# Mutations in a minibinder directed at a KilA-N domain protein

Target, a KilA-N DNA-binding domain-containing protein from unclassified Candidatus Omnitrophota: MKNRIPQERGKPRTYVIRGQEVMLDRDLAKFYGVSLGVFNTRINRHIDRFPADFMFQLTEEELEYLKRWEPALNKLKFNEKPCVFAEAGLLMLSSILKSKKAVQVSIGIIRVLFKTHK

Starting binder, 82 residues in four helices: MEEEEFYKMDEKLIKLLNEGDIEAFLDSFERWVRAYIEYRRARLSSEEWRELFRAMVRLIERLAEGEGDESELEEFLKRFRR

Predicted complex (target, then binder):
């Protein structure tokens, strides 16, 4: 397994699962300033926008692997399995969260891409 | 999808932002994301996809925390503008 967690302060926590670099749902909820409950409600409302190559739920084996790198996951409730977001899912996620931070992120992405395409 | 058509969607997104129609902006942004992913699947290697991912993760983290550092993603996209 080539899964390395960034150890530097201020670096995002990413993992490699199934050959894809991904982020955890709870980390994304934190960055967008929403509760995990609100986060999951938004995802479920728009579940058709998240095929398996955008977002997937970890298997038990995958979760046990990640607990070696992220000890906070040892406190998950029975049968609670996080979802992870790959690159395309991360982009799609920015379009469905309605928080101030999510709107700022969406605007930031567009501004960067317009600057680079001119 | 043609490259010219893809870039014209960016102009629509900016227009919607200027009009203050955030709901329409977010809906149009979702369609842009789908087109962008389809366009890029044929052009980027696995390593380039990972580099794009990391740049977007840093952008999301910094903007969501109130820090505006878009330079890393901007430089990446300049390399793949063709």

The site was largely helical. Binder helices 1 and 4 met the target's C-terminal stretch from I107 onward, helix 2 lay across target A88 to S95, and helix 3 reached target P12, E21, M23 and F31. All structures and effects on binding were computed, and none was tested experimentally.

Each mutant was made from the best design so far, called the reference, and compared with it. Mutated positions always belong to the binder.

## A64G and L77V

A64 in helix 3 touched target K101, and L77 in helix 4 touched target L113 and T116. The mutant ranked about level with the starting design, which remained the reference. G64 formed a backbone hydrogen bond to K101, while V77 shifted to target V112. The smaller side chains apparently traded contacts without net benefit.

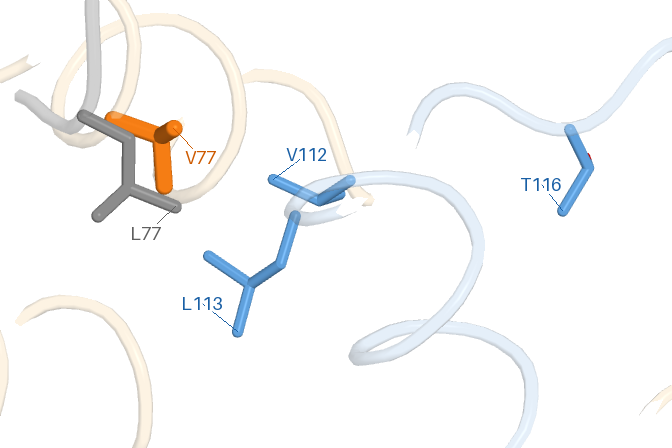
L77V beside target V112, L113 and T116, with the old side chain gray, the new one orange and the target's residues blue. Dashes in these pictures mark polar contacts in a single prediction; only those that persist from model to model count as bonds in the text.

## F29M and I37Q

In helix 2, F29 lay against target S94, S95 and I110, and I37 against target A88. This mutant was expected to be a stronger binder and became the reference. M29 settled against target L91 and M92. Q37 kept the A88 contact and hydrogen-bonded to target D53, which also gained a salt bridge from binder R34. Both a flexible nonpolar chain and an amide beside an acid plausibly helped, though their effects were not separated.

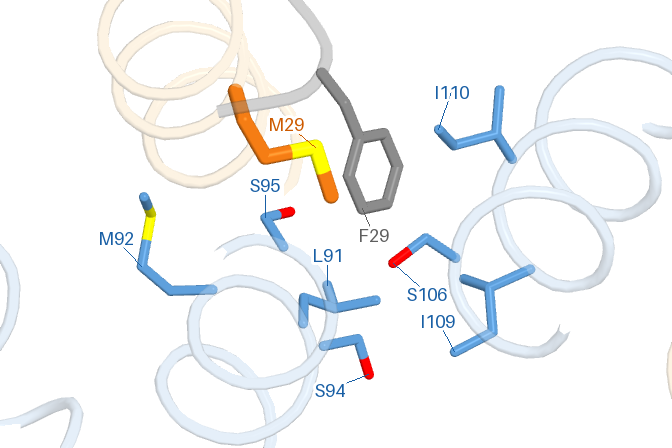
F29M with target L91, M92, S94, S95 and I110.

## E30R, Q37K and E61K

E30 formed a salt bridge with target R49 and touched M92, Q37 hydrogen-bonded to target D53, and E61 in helix 3 touched target K11 and P12. The mutant ranked far worse and could not be placed reliably on the target. Repulsion between binder R30 and target R49 was one possible cause, but all three mutations added positive charge and none was isolated.

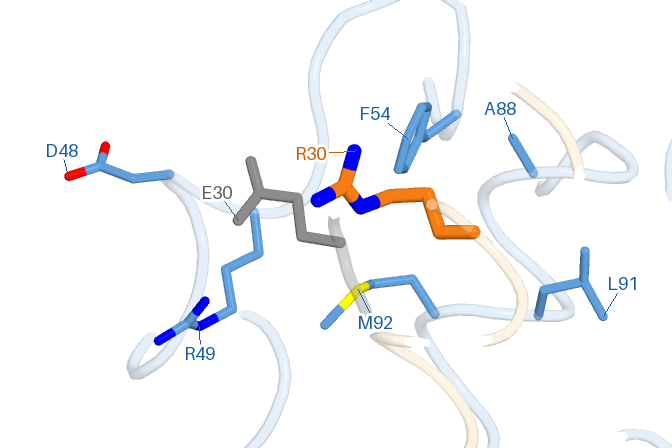
E30R laid onto the earlier design's pose, near target D48, R49, F54 and M92.

## L17Y, L26M and L59F

L17 in helix 1 grazed target I107, and L59 in helix 3 grazed target G108 and I109. L26 in helix 2 sat among target H46, R49, M92, S95 and I96. The ranking was essentially unchanged, and the reference stood. Y17 reached target V103 and F59 rested on I109, but M26 lacked the M92 and I96 contacts, so gains and losses may have cancelled.

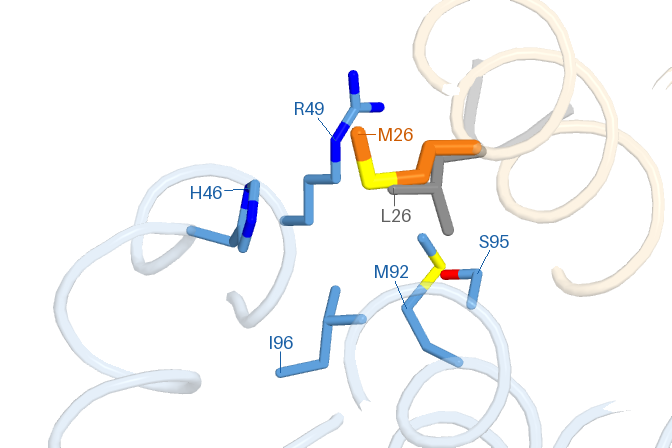
L26M among target H46, R49, M92, S95 and I96.

## E61H, L63M and L77V

E61 touched target K11 and P12, L63 touched target V105, and L77 touched target V112 and T116. Predicted binding stayed about the same, and the mutations were not kept. H61 lay against target G10, P12 and F31, M63 still met V105, and V77 retained T116. These positions seemed to tolerate modest changes in shape.

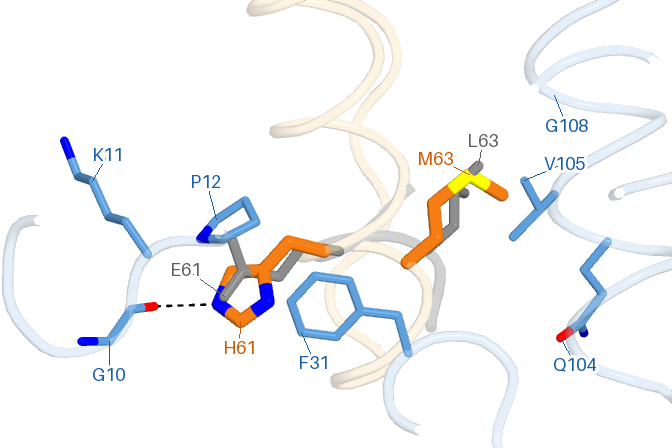
E61H and L63M with target G10, K11, P12, F31 and V105.

## F6Y, I14T and Y36V

In helix 1, F6 brushed target F114 and I14 rested on target I110, while Y36 in helix 2 touched target L113 and H117. The mutant ranked far worse, with no dependable model of the complex. Shrinking two side chains may have removed support from the target's C-terminal helix, although no contacts were available to check this.

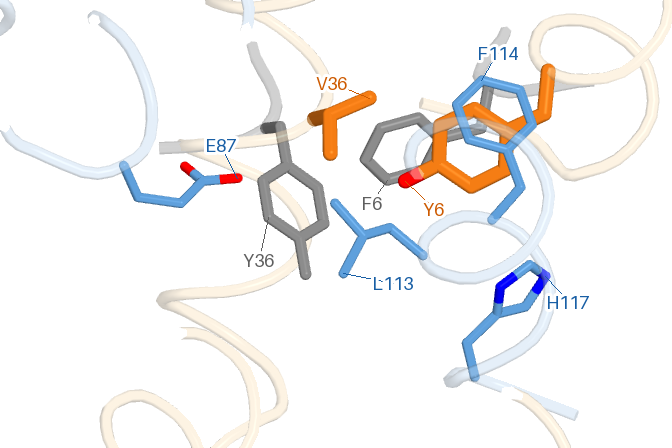
Y36V and F6Y near target E87, L113, F114 and H117.

## D27S, M29Y and R41I

All three positions lay in helix 2: D27 paired with target R49, M29 touched target L91 and M92, and R41 was marginally in contact with target D53. The ranking fell far below the reference, and the binder's placement was uncertain. Loss of the salt bridge or a poorly accommodated tyrosine hydroxyl on a nonpolar surface could have contributed.

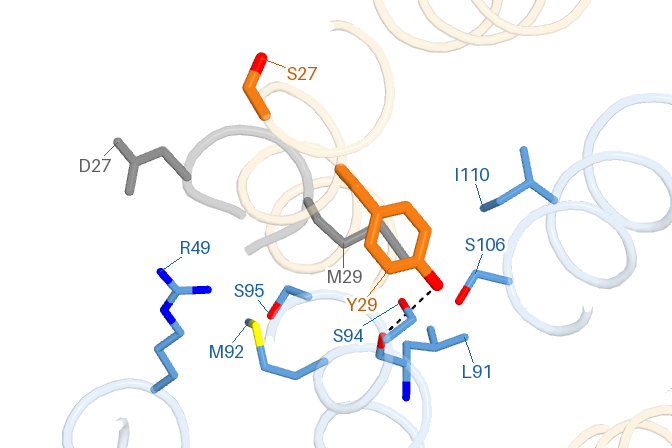
M29Y and D27S near target R49, L91, M92 and S95.

## Y7T, F53L and L77H

Y7 in helix 1 hydrogen-bonded to the backbone of target H117 and K118, and L77 touched target V112 and T116. F53 in helix 3 was surrounded by target T14, E21, V22, M23, A86 and E87. This combination ranked far worse and yielded no trustworthy binding arrangement. Leucine may have underfilled the space occupied by the ring of F53, but the other mutations could also have been responsible.

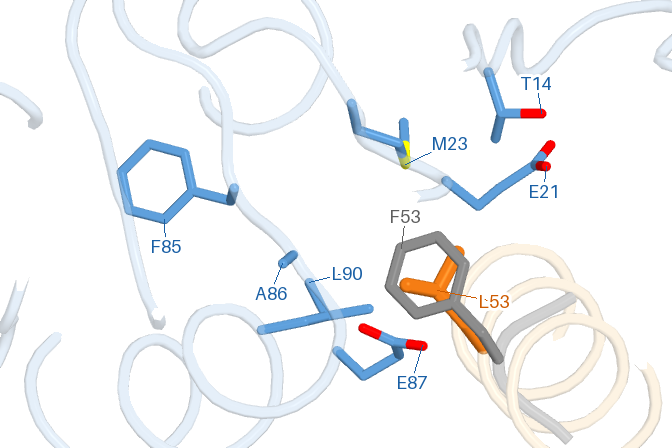
F53L among target T14, E21, M23, A86 and E87.

## L26R and M56L

L26 occupied the target patch of H46, R49, M92, S95 and I96, and M56 in helix 3 touched target E87 and L91. The mutant ranked alongside the reference and did not replace it. R26 kept most of that patch and hydrogen-bonded to the backbone of S95 and I96, but its proximity to the like-charged target R42 may have offset the benefit. L56 retained only L91.

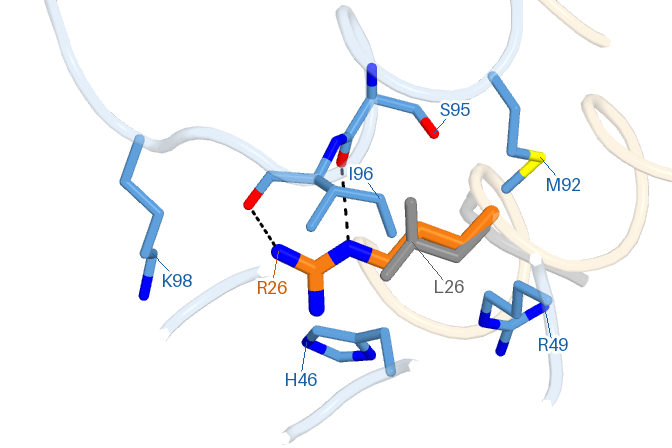
L26R with target H46, R49, M92, S95 and I96.

## D27P and Q37F

D27 formed a salt bridge with target R49, and Q37 bonded to target D53 while touching A88. The result was expected to be a weaker binder. F37 lay against target E87, A88 and L91, and P27 still touched R49, but both polar bonds disappeared, as did a salt bridge from binder E23 to R49. Added nonpolar contact apparently did not compensate, and proline may also have strained helix 2.

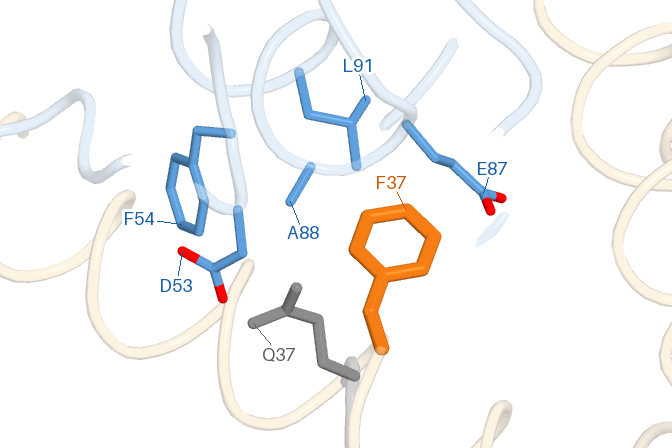
Q37F with target D53, F54, E87, A88 and L91.

## F6Y and L26F

F6 made only light contact with target F114, while L26 sat in the patch around target R49 and I96. The mutant ranked worse. Y6 engaged F114 more fully, but F26 lost the I96 contact and the backbone hydrogen bond to R49, and binder Q37 lost its bond to target D53. A rigid ring at position 26 may have shifted helix 2.

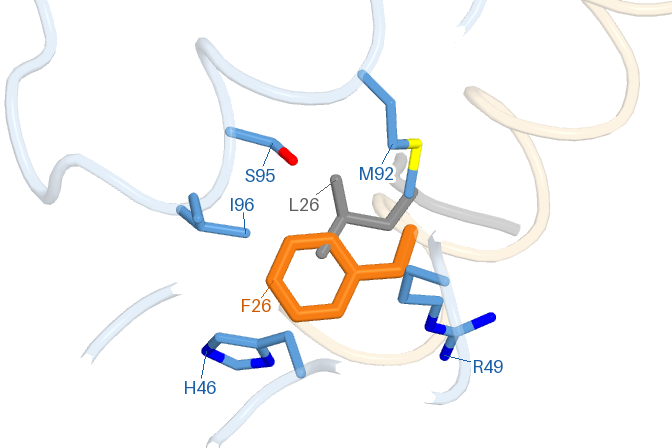
L26F among target H46, R49, M92, S95 and I96.

## E30Y, A64L and E70P

E30 paired with target R49 and touched M92, A64 met target F31 and the backbone of K101, and E70 in helix 4 paired with target R111. The mutant ranked better and was adopted as the reference. Y30 spread over target R49, P51, F54 and M92, L64 reached target F31, Y32 and A102, and P70 touched target G108. Binder D10 took over the salt bridge to R111. Broader nonpolar coverage probably outweighed the lost charge pair at position 30, though no mutation could be credited alone.

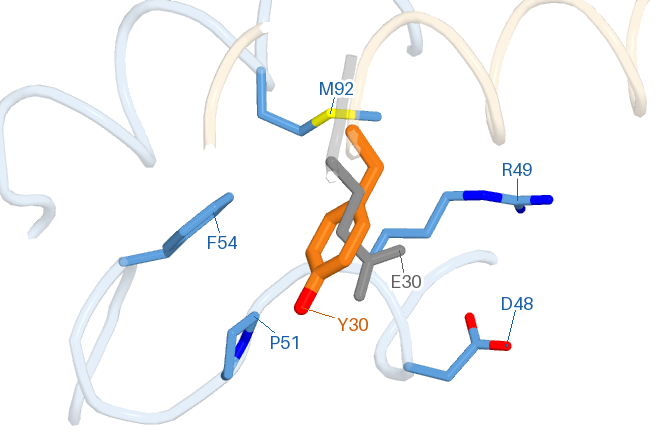
E30Y with target R49, P51, F54 and M92.

## E3D, Y7L and L64I

E3 now grazed target K118 and Y7 grazed target F114 and K115, while L64 lay against target F31, Y32 and A102. A weaker binder was expected from this set. D3 and L7 remained peripheral, and I64 exchanged A102 for target K101. Binder W32 lost target I107 and R111, and binder V57 lost F31. Isoleucine's branching near the backbone may have suited helix 3 less well, but the contacts gave no clear cause.

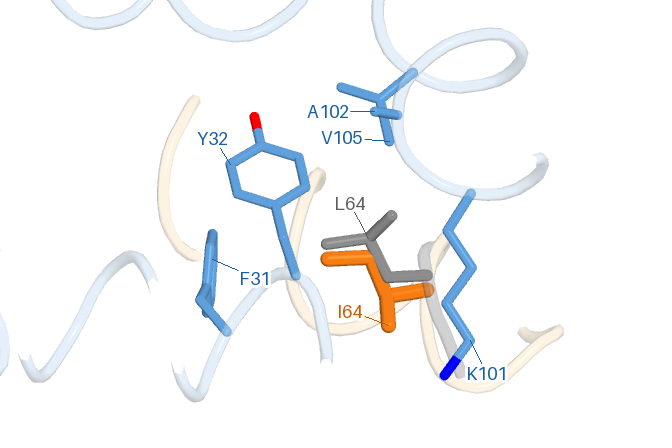
L64I with target F31, Y32, K101 and A102.

## I14E and L77R

I14 had only slight contact with target I107 and R111, and L77 touched target L113 and T116. This mutant was expected to be a stronger binder, and both mutations were carried forward. E14 joined binder D10 in pairing with R111, while R77 kept T116. Turning a little-used hydrophobic residue into a charge partner was the likelier source of the gain.

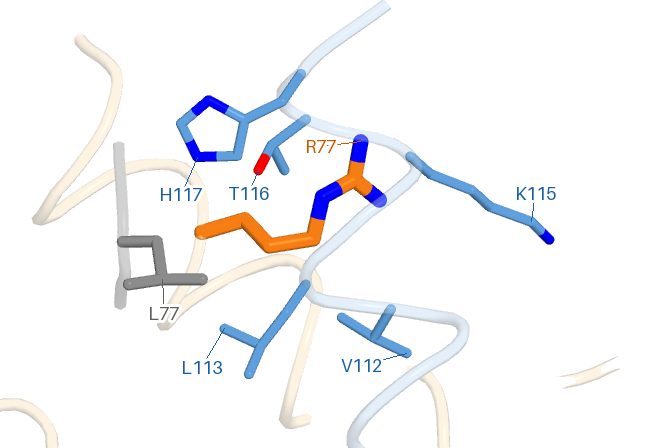
L77R with target V112, L113, K115 and T116.

## D10F and E14I

D10 and E14 in helix 1 both formed salt bridges with target R111, and D10 also touched target I110. The mutant ranked far worse. F10 covered target I107, I110 and R111, and I14 touched I107, but both salt bridges were gone. Binder L17 and F25 also lost target V103. Hydrophobic contact seemed a poor substitute for acids beside this arginine.

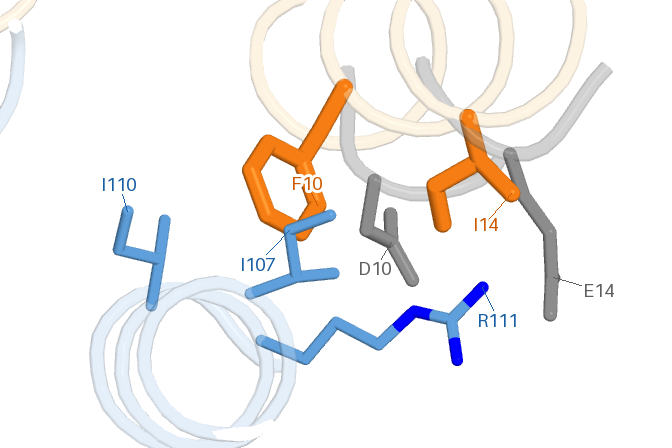
D10F and E14I with target I107, I110 and R111.

## D10T, E61F and R81N

D10 paired with target R111, E61 touched target F31, and R81 near the binder's C-terminus hydrogen-bonded to target T116. The mutant was expected to be a much weaker binder. F61 made broad contact with target P12, M23, L28, F31 and Y32, yet binder V57 lost F31 and binder I60 lost Y32. T10 could not keep the salt bridge, and N81 had no lasting target contact. Lost polar bonds and crowding by the new ring were both plausible causes.

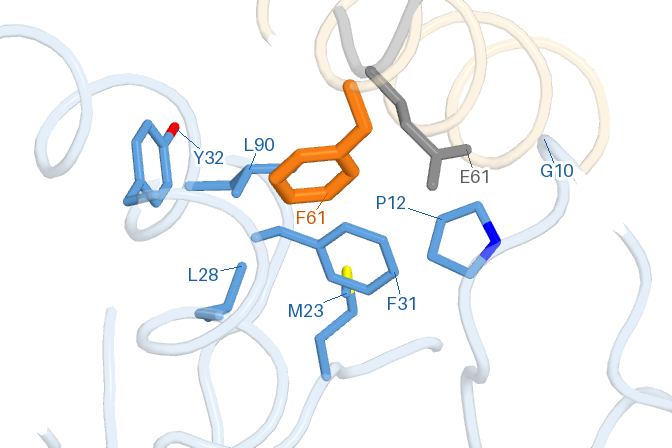
E61F among target P12, M23, L28, F31 and Y32.

## D10S, L26I and L73V

D10 touched target I110 and paired with R111, L26 met target R49, M92, S95 and I96, and L73 in helix 4 touched target V112. These mutations ranked worse. S10 gave up the salt bridge, I26 lost M92, and V73 kept V112. Binder E23 also lost its pairing with R49. The decline again accompanied removal of D10, suggesting that its charge mattered.

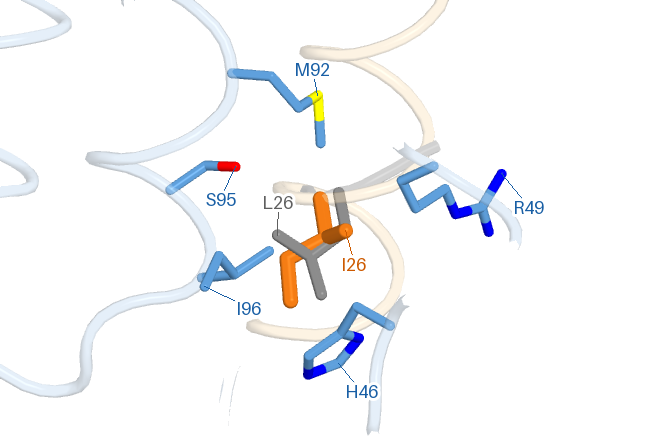
L26I among target H46, R49, M92, S95 and I96.

## E61R, L64A and E75R

E61 touched target F31, L64 met target Y32 and K101, and E75 in helix 4 had no consistent partner on the target. The mutant ranked better and became the reference. R61 extended along target P12 and F31 and hydrogen-bonded to the backbone of target G10. A64 touched F31, and R75 stayed out of the interface. Arginine's long chain and polar tip plausibly suited this loop. The return to alanine also suggested that a large residue at position 64 was dispensable.

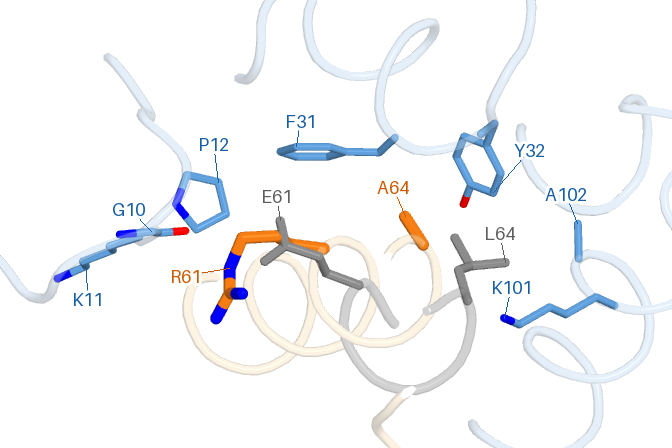
E61R and L64A with target G10, P12, F31, Y32 and K101.

## The final design and the target's preferences

The last mutant was the best overall and ranked far better than the start, with a confidently predicted interface. It carried I14E, F29M, E30Y, I37Q, E61R, E70P, E75R and L77R.

Final binder: MEEEEFYKMDEKLEKLLNEGDIEAFLDSMYRWVRAYQEYRRARLSSEEWRELFRAMVRLIRRLAEGEGDPSELERFRKRFRR

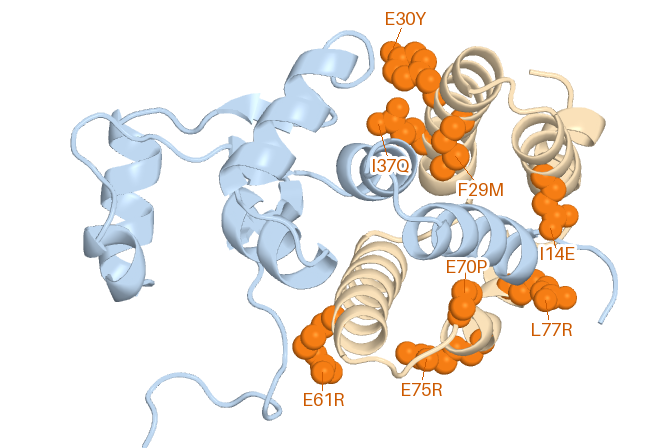
The final complex, with the target pale blue, the binder pale orange and side chains that differ from the start as orange spheres.

The predictions favored a nonpolar center bordered by matched polar groups, although mutations always came in groups, so individual assignments remain inferences. In the center, binder M29 and M56 covered target L91, and binder I60 met target F31, Y32 and L90. Aromatic rings suited binder position 30, over target P51, F54 and M92, and position 53, beside target T14, E21 and V22. Position 26 accepted leucine, methionine or arginine, whereas mutants with phenylalanine or isoleucine there ranked worse.

Around this center, the models favored acids at binder positions 10 and 14 for target R111, and at 23 and 27 for target R49. Target D53 was served by binder R34 and Q37. Arginines at binder positions 61 and 77 reached the target backbone at G10 and at V112 and K115, respectively.

The predictions argued most consistently against removing the acid at position 10. They also disfavored mutants that replaced D27 or Q37, put arginine at position 30, or shrank the rings at 36 and 53. Extra hydrophobic contact did not rescue predicted binding when it came at the cost of these salt bridges and hydrogen bonds.